# Nanobody substitutions against a lipoyl-binding domain

The target was a lipoyl-binding domain-containing protein from an unclassified Desulfotomaculum.

Target sequence: MPEKIVTAPLPGLVKKILVSVGQNITDKLPVLIIEAMKMENMIYGRAKGIVKEIYVKEGQKVRAGDKLITIIAAD

Starting nanobody, numbered sequentially along the chain: EVQLVESGGGLVQPGRSLTLSCAASGSPISIDFMGWYRQAPGKQRELVAAISSISTVEADSVKGRFTISRDNAKNSIYLQMNSLRPEDTALYYCARFDLKRPGGEYWGQGTQVTVSS

Predicted starting complex, target first:
Amino acid sequence: MPEKIVTAPLPGLVKKILVSVGQNITDKLPVLIIEAMKMENMIYGRAKGIVKEIYVKEGQKVRAGDKLITIIAAD
Amino acid sequence: EVQLVESGGGLVQPGRSLTLSCAASGSPISIDFMGWYRQAPGKQRELVAAISSISTVEADSVKGRFTISRDNAKNSIYLQMNSLRPEDTALYYCARFDLKRPGGEYWGQGTQVTVSS
Repeated sequence: MPEKIVTAPLPGLVKKILVSVGQNITDKLPVLIIEAMKMENMIYGRAKGIVKEIYVKEGQKVRAGDKLITIIAAD
Repeated sequence: EVQLVESGGGLVQPGRSLTLSCAASGSPISIDFMGWYRQAPGKQRELVAAISSISTVEADSVKGRFTISRDNAKNSIYLQMNSLRPEDTALYYCARFDLKRPGGEYWGQGTQVTVSS
């Protein structure tokens, strides 16, 4: 099964994680929020599938390109 | 069978307010991820606001103007839309995501909101 890696599109603070390992997600719902420059950015998984692993914690600073979440894509 | 029924749409003048309602049948919505999406003609459907068990999120384009809420006793979610603008004109859909099962994505038929002089 293909794995999809969700990475940070910009540097910022992980403000909220909206999903948990084992949950079924779609490309229609946000998976976490990164706060950057006093703006909240919704981050989408861009896949339908199951959350395999979450690499970050709420309150953690991230750089652009840092791994956030892997998803086992179900197509 | 899960069903979602939206209501509260209509024609309003810019600057006015509307409240959309979405009543869900079936199991309690209290642990589901639910949201309001909208689609203007010729555009892709976009998320407006979502509510999970413990938090809410609103799109930047509606931040400060729209508020999502949930009433678990009525098995319903709401979208309070203030300071409406012509660009808010769209068909508004309620969506329900049961994250415990694959294919747990459900949509209503939509309610039209038109903001025009």

Nothing was measured experimentally; all structures and binding effects were computational predictions.

## The CDR1 and CDR3 surface facing target Leu29

The first candidate introduced F97Y into the starting design, which was the initial baseline for comparison. Binder Phe97, in CDR3, had rested against target Lys28 and Leu29. Predicted affinity was lower. The complex could not be modelled reliably, so a poor fit for the added hydroxyl was only a possibility.

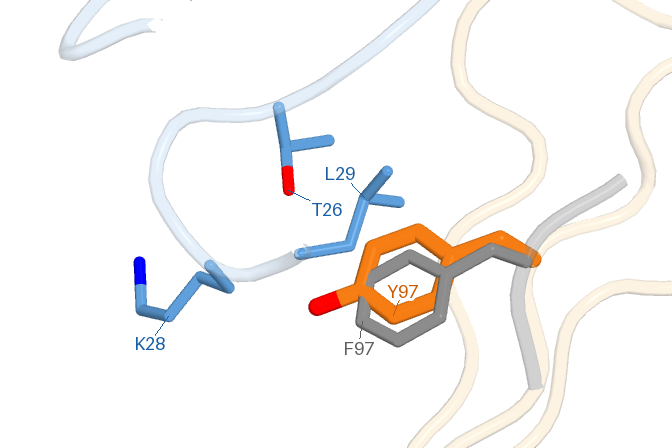
F97Y laid onto the earlier pose, with the old side chain gray, the new one orange, and target Thr26, Lys28 and Leu29 blue. Each close-up shows one of several predicted models, with close polar atoms joined by dashes; the text counts only contacts that most of the models share.

The next candidate combined F33I in CDR1 with D98G in CDR3. Binder Phe33 had contacted target Leu18, Leu29 and Pro30, while Asp98 had no steady partner. Predicted binding was much stronger, and both substitutions entered the baseline. Ile33 lay against target Gln23 and Leu29, and the Gly98 backbone hydrogen-bonded to target Asn24. Binder Ile31 and Ser52 gained hydrogen bonds to target Gln23 and Leu18, respectively, although some CDR3 contacts were lost. A smaller residue at 33 may have let neighboring loops approach, but this comparison could not separate the two substitutions.

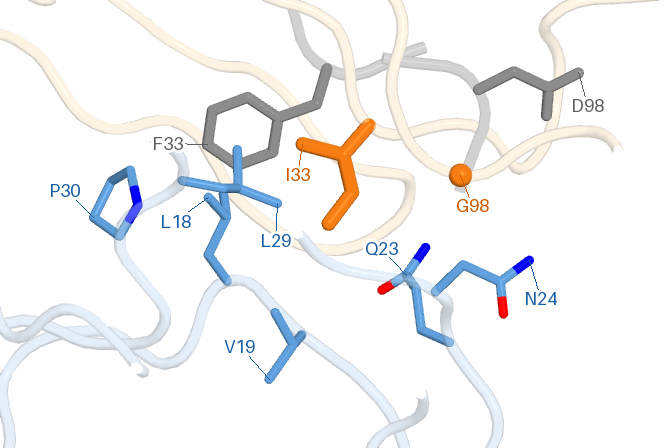
F33I and D98G with target Leu18, Gln23, Asn24, Leu29 and Pro30.

I33W put tryptophan where the binder's isoleucine met target Gln23 and Leu29. It was expected to reduce affinity greatly. The indole kept those partners and also reached target Leu18 and Pro30, but binder Ile31 lost its hydrogen bond, and Ser52 and Glu105 lost packing. A bulky ring here probably made its contacts at its neighbors' expense.

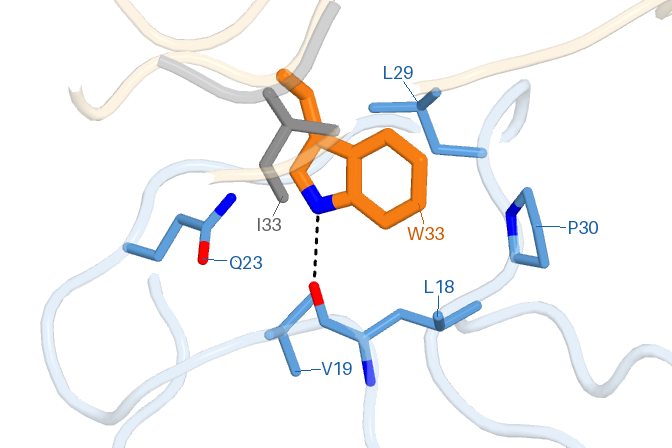
I33W among target Leu18, Val19, Gln23, Leu29 and Pro30.

## The margins of CDR2 and CDR3, and neighboring CDR1

A59V enlarged a CDR2 alanine that only grazed target Met42. Predicted binding was weaker. Valine made fuller contact with the methionine, so the contacts did not explain the loss.

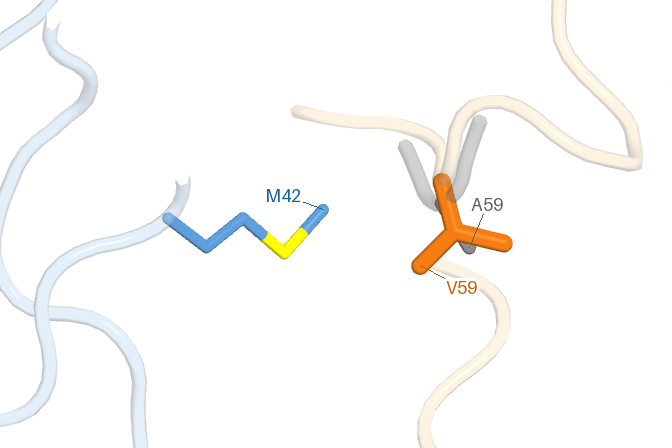
A59V beside target Met42.

In CDR3, G103E replaced a glycine that lightly brushed target Asn24, Ile25, Thr26, Lys48 and Gly49. This candidate had lower predicted affinity. Glutamate found no lasting partner, and binder Pro102 lost contact with target Ile50. The loop may have depended on glycine's small size or backbone freedom.

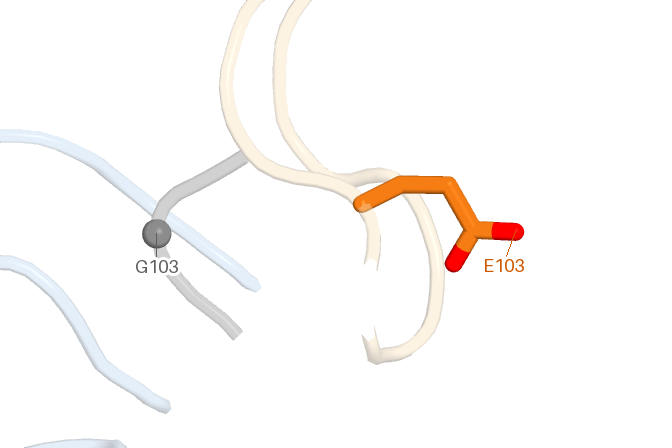
G103E with the old binder laid onto the new pose and no target residue near enough to draw.

I51P in CDR2 and L99Y in CDR3 were made together. The original residues had only marginal contact with target Leu18 and Asn24, respectively. The pair was predicted to weaken binding sharply. No dependable bound arrangement emerged. Proline, which lacks a backbone amide hydrogen, could have disturbed CDR2, but neither substitution could be blamed individually.

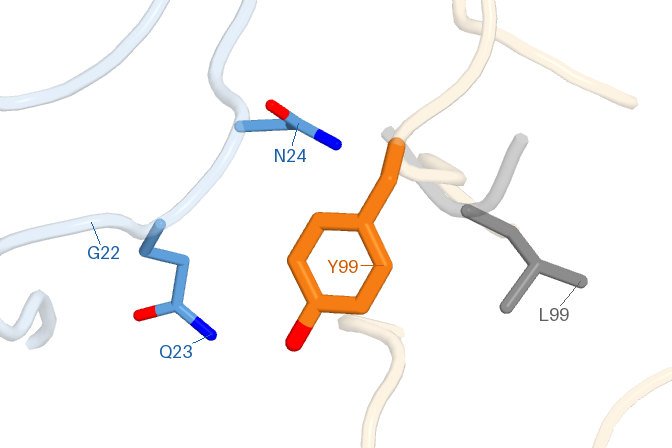
L99Y laid onto the earlier pose, near target Gly22, Gln23 and Asn24.

R101S shortened a CDR3 arginine that scarcely reached target Asn24. The substitution was expected to reduce affinity. Serine made no consistent target contact, but the arginine had made so little that the cause remained unclear.

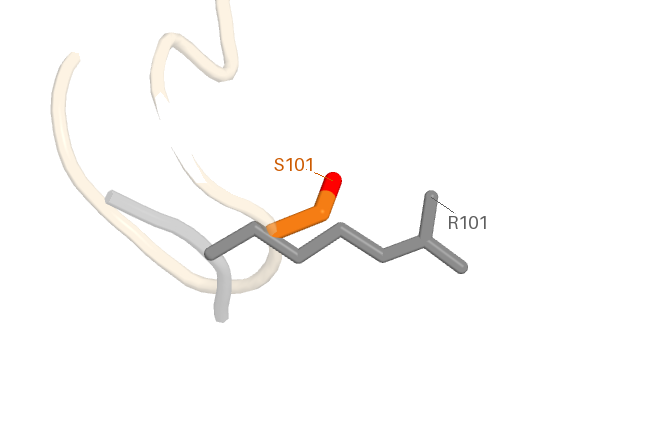
R101S, with no target residue close enough to be shown.

Another candidate paired I33V with R101L, changing both the isoleucine against target Gln23 and Leu29 and the arginine near target Asn24. Its predicted affinity was lower. Val33 contacted target Leu18, Gln23 and Leu29, while Leu101 stayed peripheral. Binder Ser55 and Phe97 gained hydrogen bonds, but Ile31 lost its own, and Ser55 and Pro102 lost packing. The exchange was apparently unfavorable, although each substitution's share was unknown.

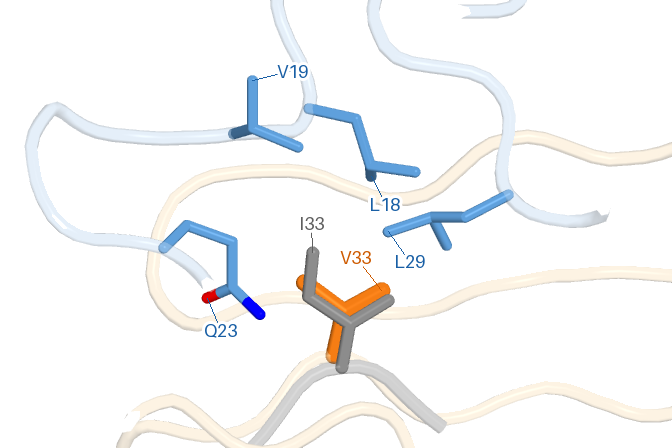
I33V with target Leu18, Val19, Gln23 and Leu29.

## CDR2 around target Leu18

I54M replaced a branched binder side chain that leaned on target Leu18. Weaker binding was predicted. Methionine contacted target Val19 instead, and binder Ser55 also lost its packing against Leu18. Uncovering that leucine probably outweighed any benefit from separating the like charges of binder Asp60 and target Glu40.

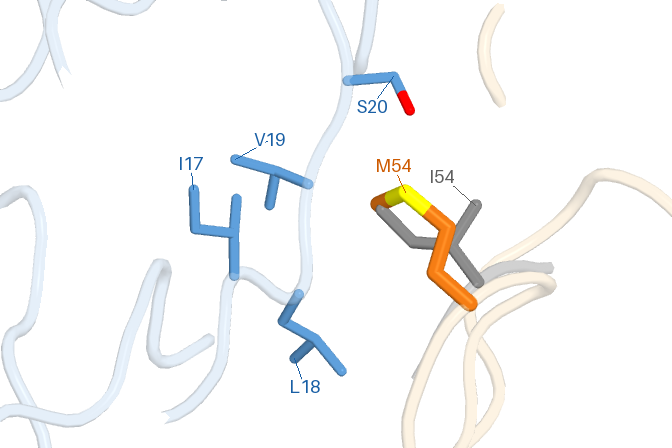
I54M alongside target Ile17, Leu18, Val19 and Ser20.

S52T added a methyl group to a binder serine that sat against target Leu18 and hydrogen-bonded to its backbone. Predicted affinity was lower. Threonine preserved both interactions, and binder Ile54 and Pro102 gained packing. However, the hydrogen bonds from binder Ile31 to target Gln23 and from binder Glu105 to target Thr26 disappeared, suggesting that even a little extra bulk shifted the fit.

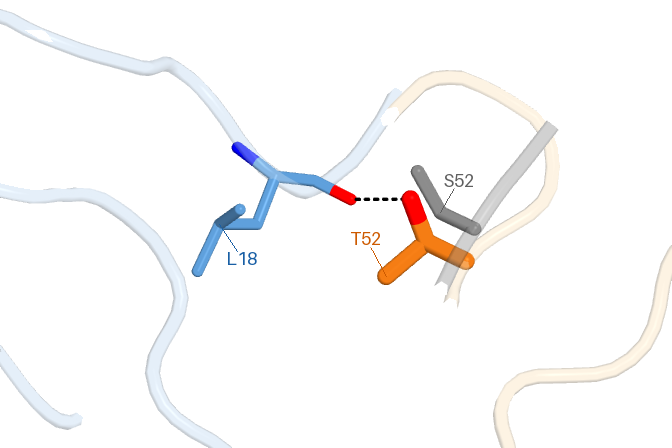
S52T next to target Leu18.

S52H exchanged the same serine, with its hydrogen bond to target Leu18, for histidine. Predicted binding was far weaker. The binder could not be placed with confidence, but the result was consistent with a site that had room only for a small side chain.

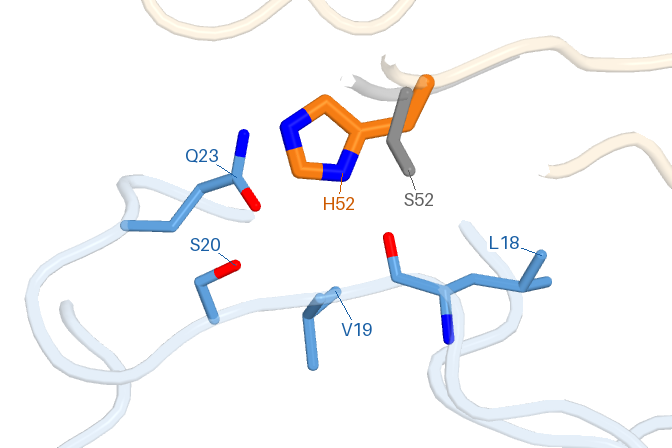
S52H with target Leu18, Val19, Ser20 and Gln23.

## The loops facing target Asn24 and Met42

L99S changed a CDR3 leucine that made only glancing contact with target Asn24. Predicted affinity was higher, and this candidate became the baseline. Serine touched Asn24 just as lightly, so no new contact explained the gain. A small polar residue may simply have suited a position with little target surface to bury.

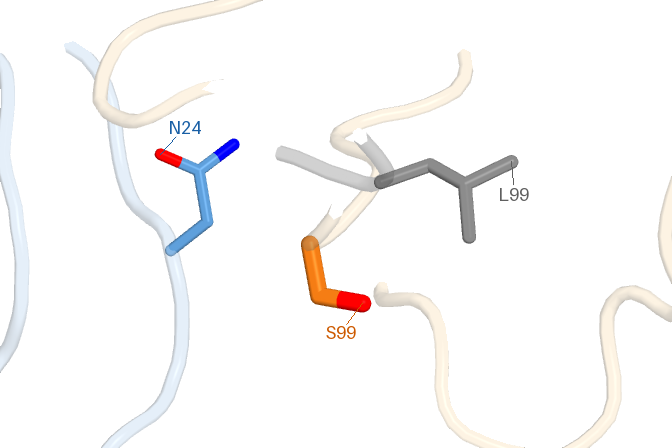
L99S near target Asn24.

V57K introduced a charge in CDR2, where valine had nestled among the target's Leu18, Ile33 and Met42. It was predicted to weaken binding greatly. The nanobody adopted a different pose, with lysine against target Lys38 and Met39. The hydrophobic patch probably could not accommodate a long, charged side chain.

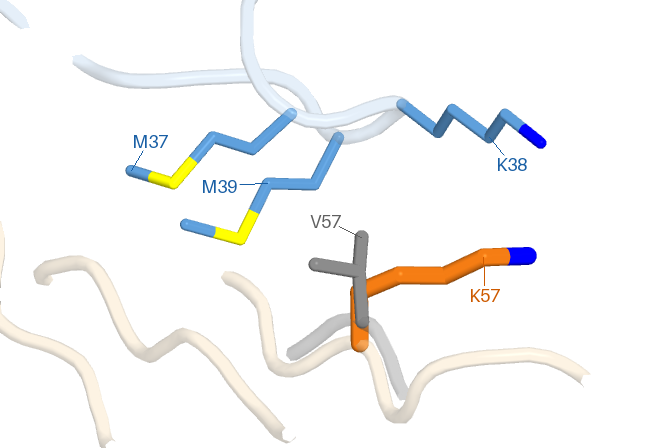
V57K with target Met37, Lys38 and Met39, the old binder laid onto the new pose.

G98D restored aspartate at a CDR3 position whose backbone hydrogen-bonded to target Asn24. The substitution was expected to enhance affinity and was carried into the baseline. The bond persisted, and the backbone of binder Arg101 also bonded to Asn24, so aspartate may have acted through loop shape. This suggested that F33I had driven the earlier paired gain, although position 99 had since changed.

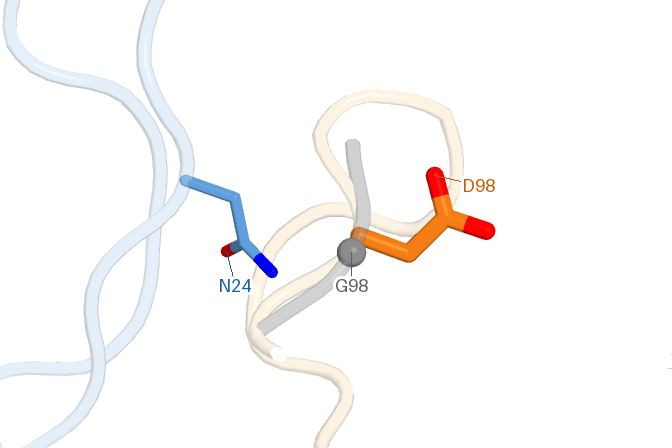
G98D beside target Asn24.

G103P placed proline where the binder's glycine now made a backbone hydrogen bond to target Asn24. Predicted affinity was much lower. Proline touched Asn24 without that bond; binder Arg101 also lost its bond, and packing against target Val19 and Ile50 disappeared. Proline's constrained backbone and missing amide hydrogen probably disrupted the loop's fit.

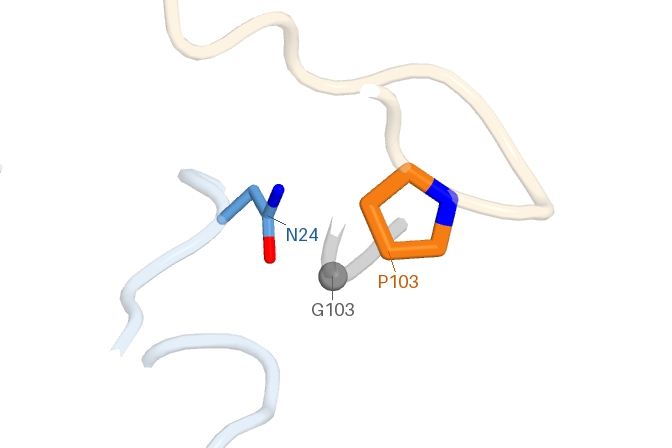
G103P at target Asn24, with the old binder laid onto the new pose.

F97I removed the CDR3 aromatic ring, which in this baseline lay against target Thr26 and Leu29. Much weaker binding was predicted. Isoleucine kept those partners and added target Asn24 and Ile25, but binder Gly104 lost its hydrogen bond to Asn24, and contacts with target Val19 and Ile50 vanished. Together with F97Y, this suggested a preference for a flat, wholly nonpolar ring.

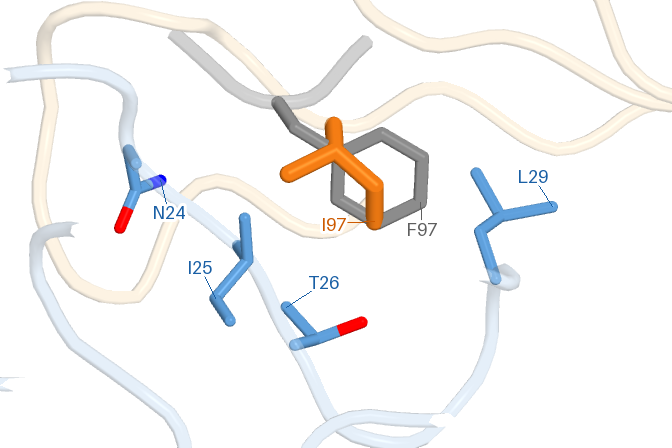
F97I with target Asn24, Ile25, Thr26 and Leu29.

E58M replaced a CDR2 glutamate at the fringe of target Lys16 and Met42. Predicted affinity was essentially unchanged, and the baseline kept glutamate. Methionine only skimmed Met42, consistent with a side chain contributing little to the interface.

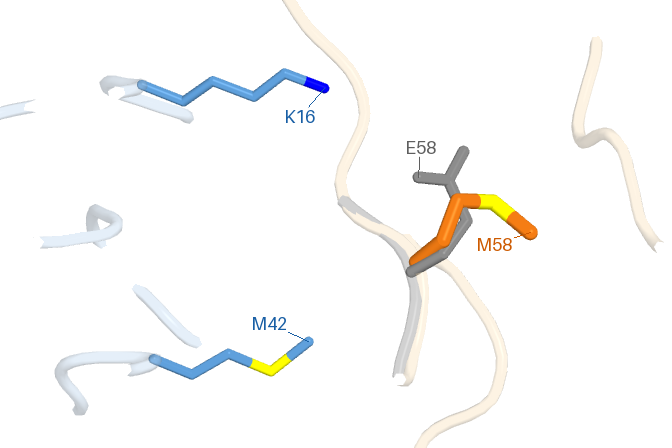
E58M near target Lys16 and Met42.

G103R substituted arginine for the CDR3 glycine bonded to target Asn24. This was predicted to weaken binding. Arginine formed a salt bridge with target Glu53, but in a different pose, and the new interaction apparently did not repay the loss of the arrangement glycine allowed.

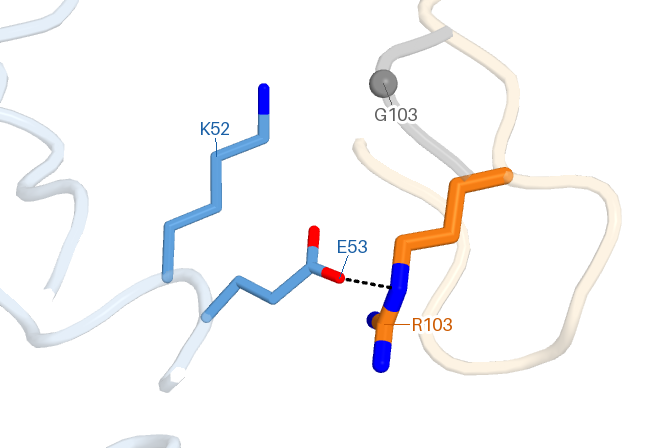
G103R with target Lys52 and Glu53, the old binder laid onto the new pose.

## The whole interface

The best design was the baseline established by G98D. It differed from the start by F33I and L99S, and its predicted binding was much stronger.

Final sequence: EVQLVESGGGLVQPGRSLTLSCAASGSPISIDIMGWYRQAPGKQRELVAAISSISTVEADSVKGRFTISRDNAKNSIYLQMNSLRPEDTALYYCARFDSKRPGGEYWGQGTQVTVSS

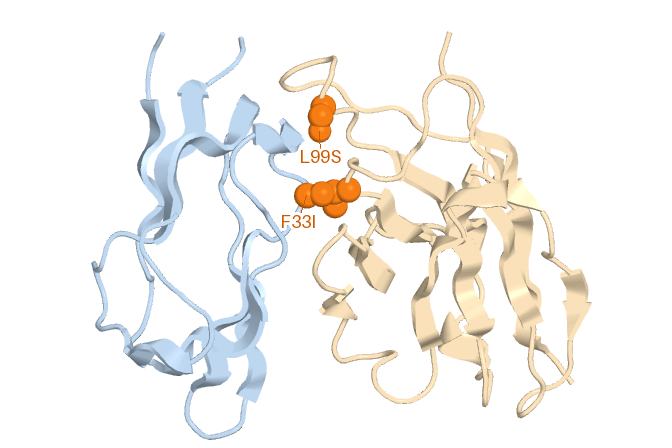
The final complex, with the target pale blue, the binder pale orange, and side chains that differ from the start as orange spheres.

The predictions favored closely fitted nonpolar side chains over the target's hydrophobic surface: binder Ile33 and Phe97 against target Leu29, binder Ile54 against target Leu18, and binder Val57 among target Leu18, Ile33 and Met42. A small hydrogen-bonding serine suited binder position 52. In CDR3, they favored Asp98, Ser99, Arg101 and Gly103, in a loop whose backbone engaged target Asn24.

Other modelled contacts were never varied. Binder Tyr37, Glu105 and Trp107 surrounded target Lys28, binder Leu47 covered target Pro30 and Met42, and binder Lys63 paired with target Glu40.

The predictions disfavored aromatic bulk at binder position 33, enlargement at 52, methionine at 54, lysine at 57, and every tested replacement of Phe97 or Gly103. Extra contact at one position tended not to help when it cost hydrogen bonds to target Gln23 or Asn24.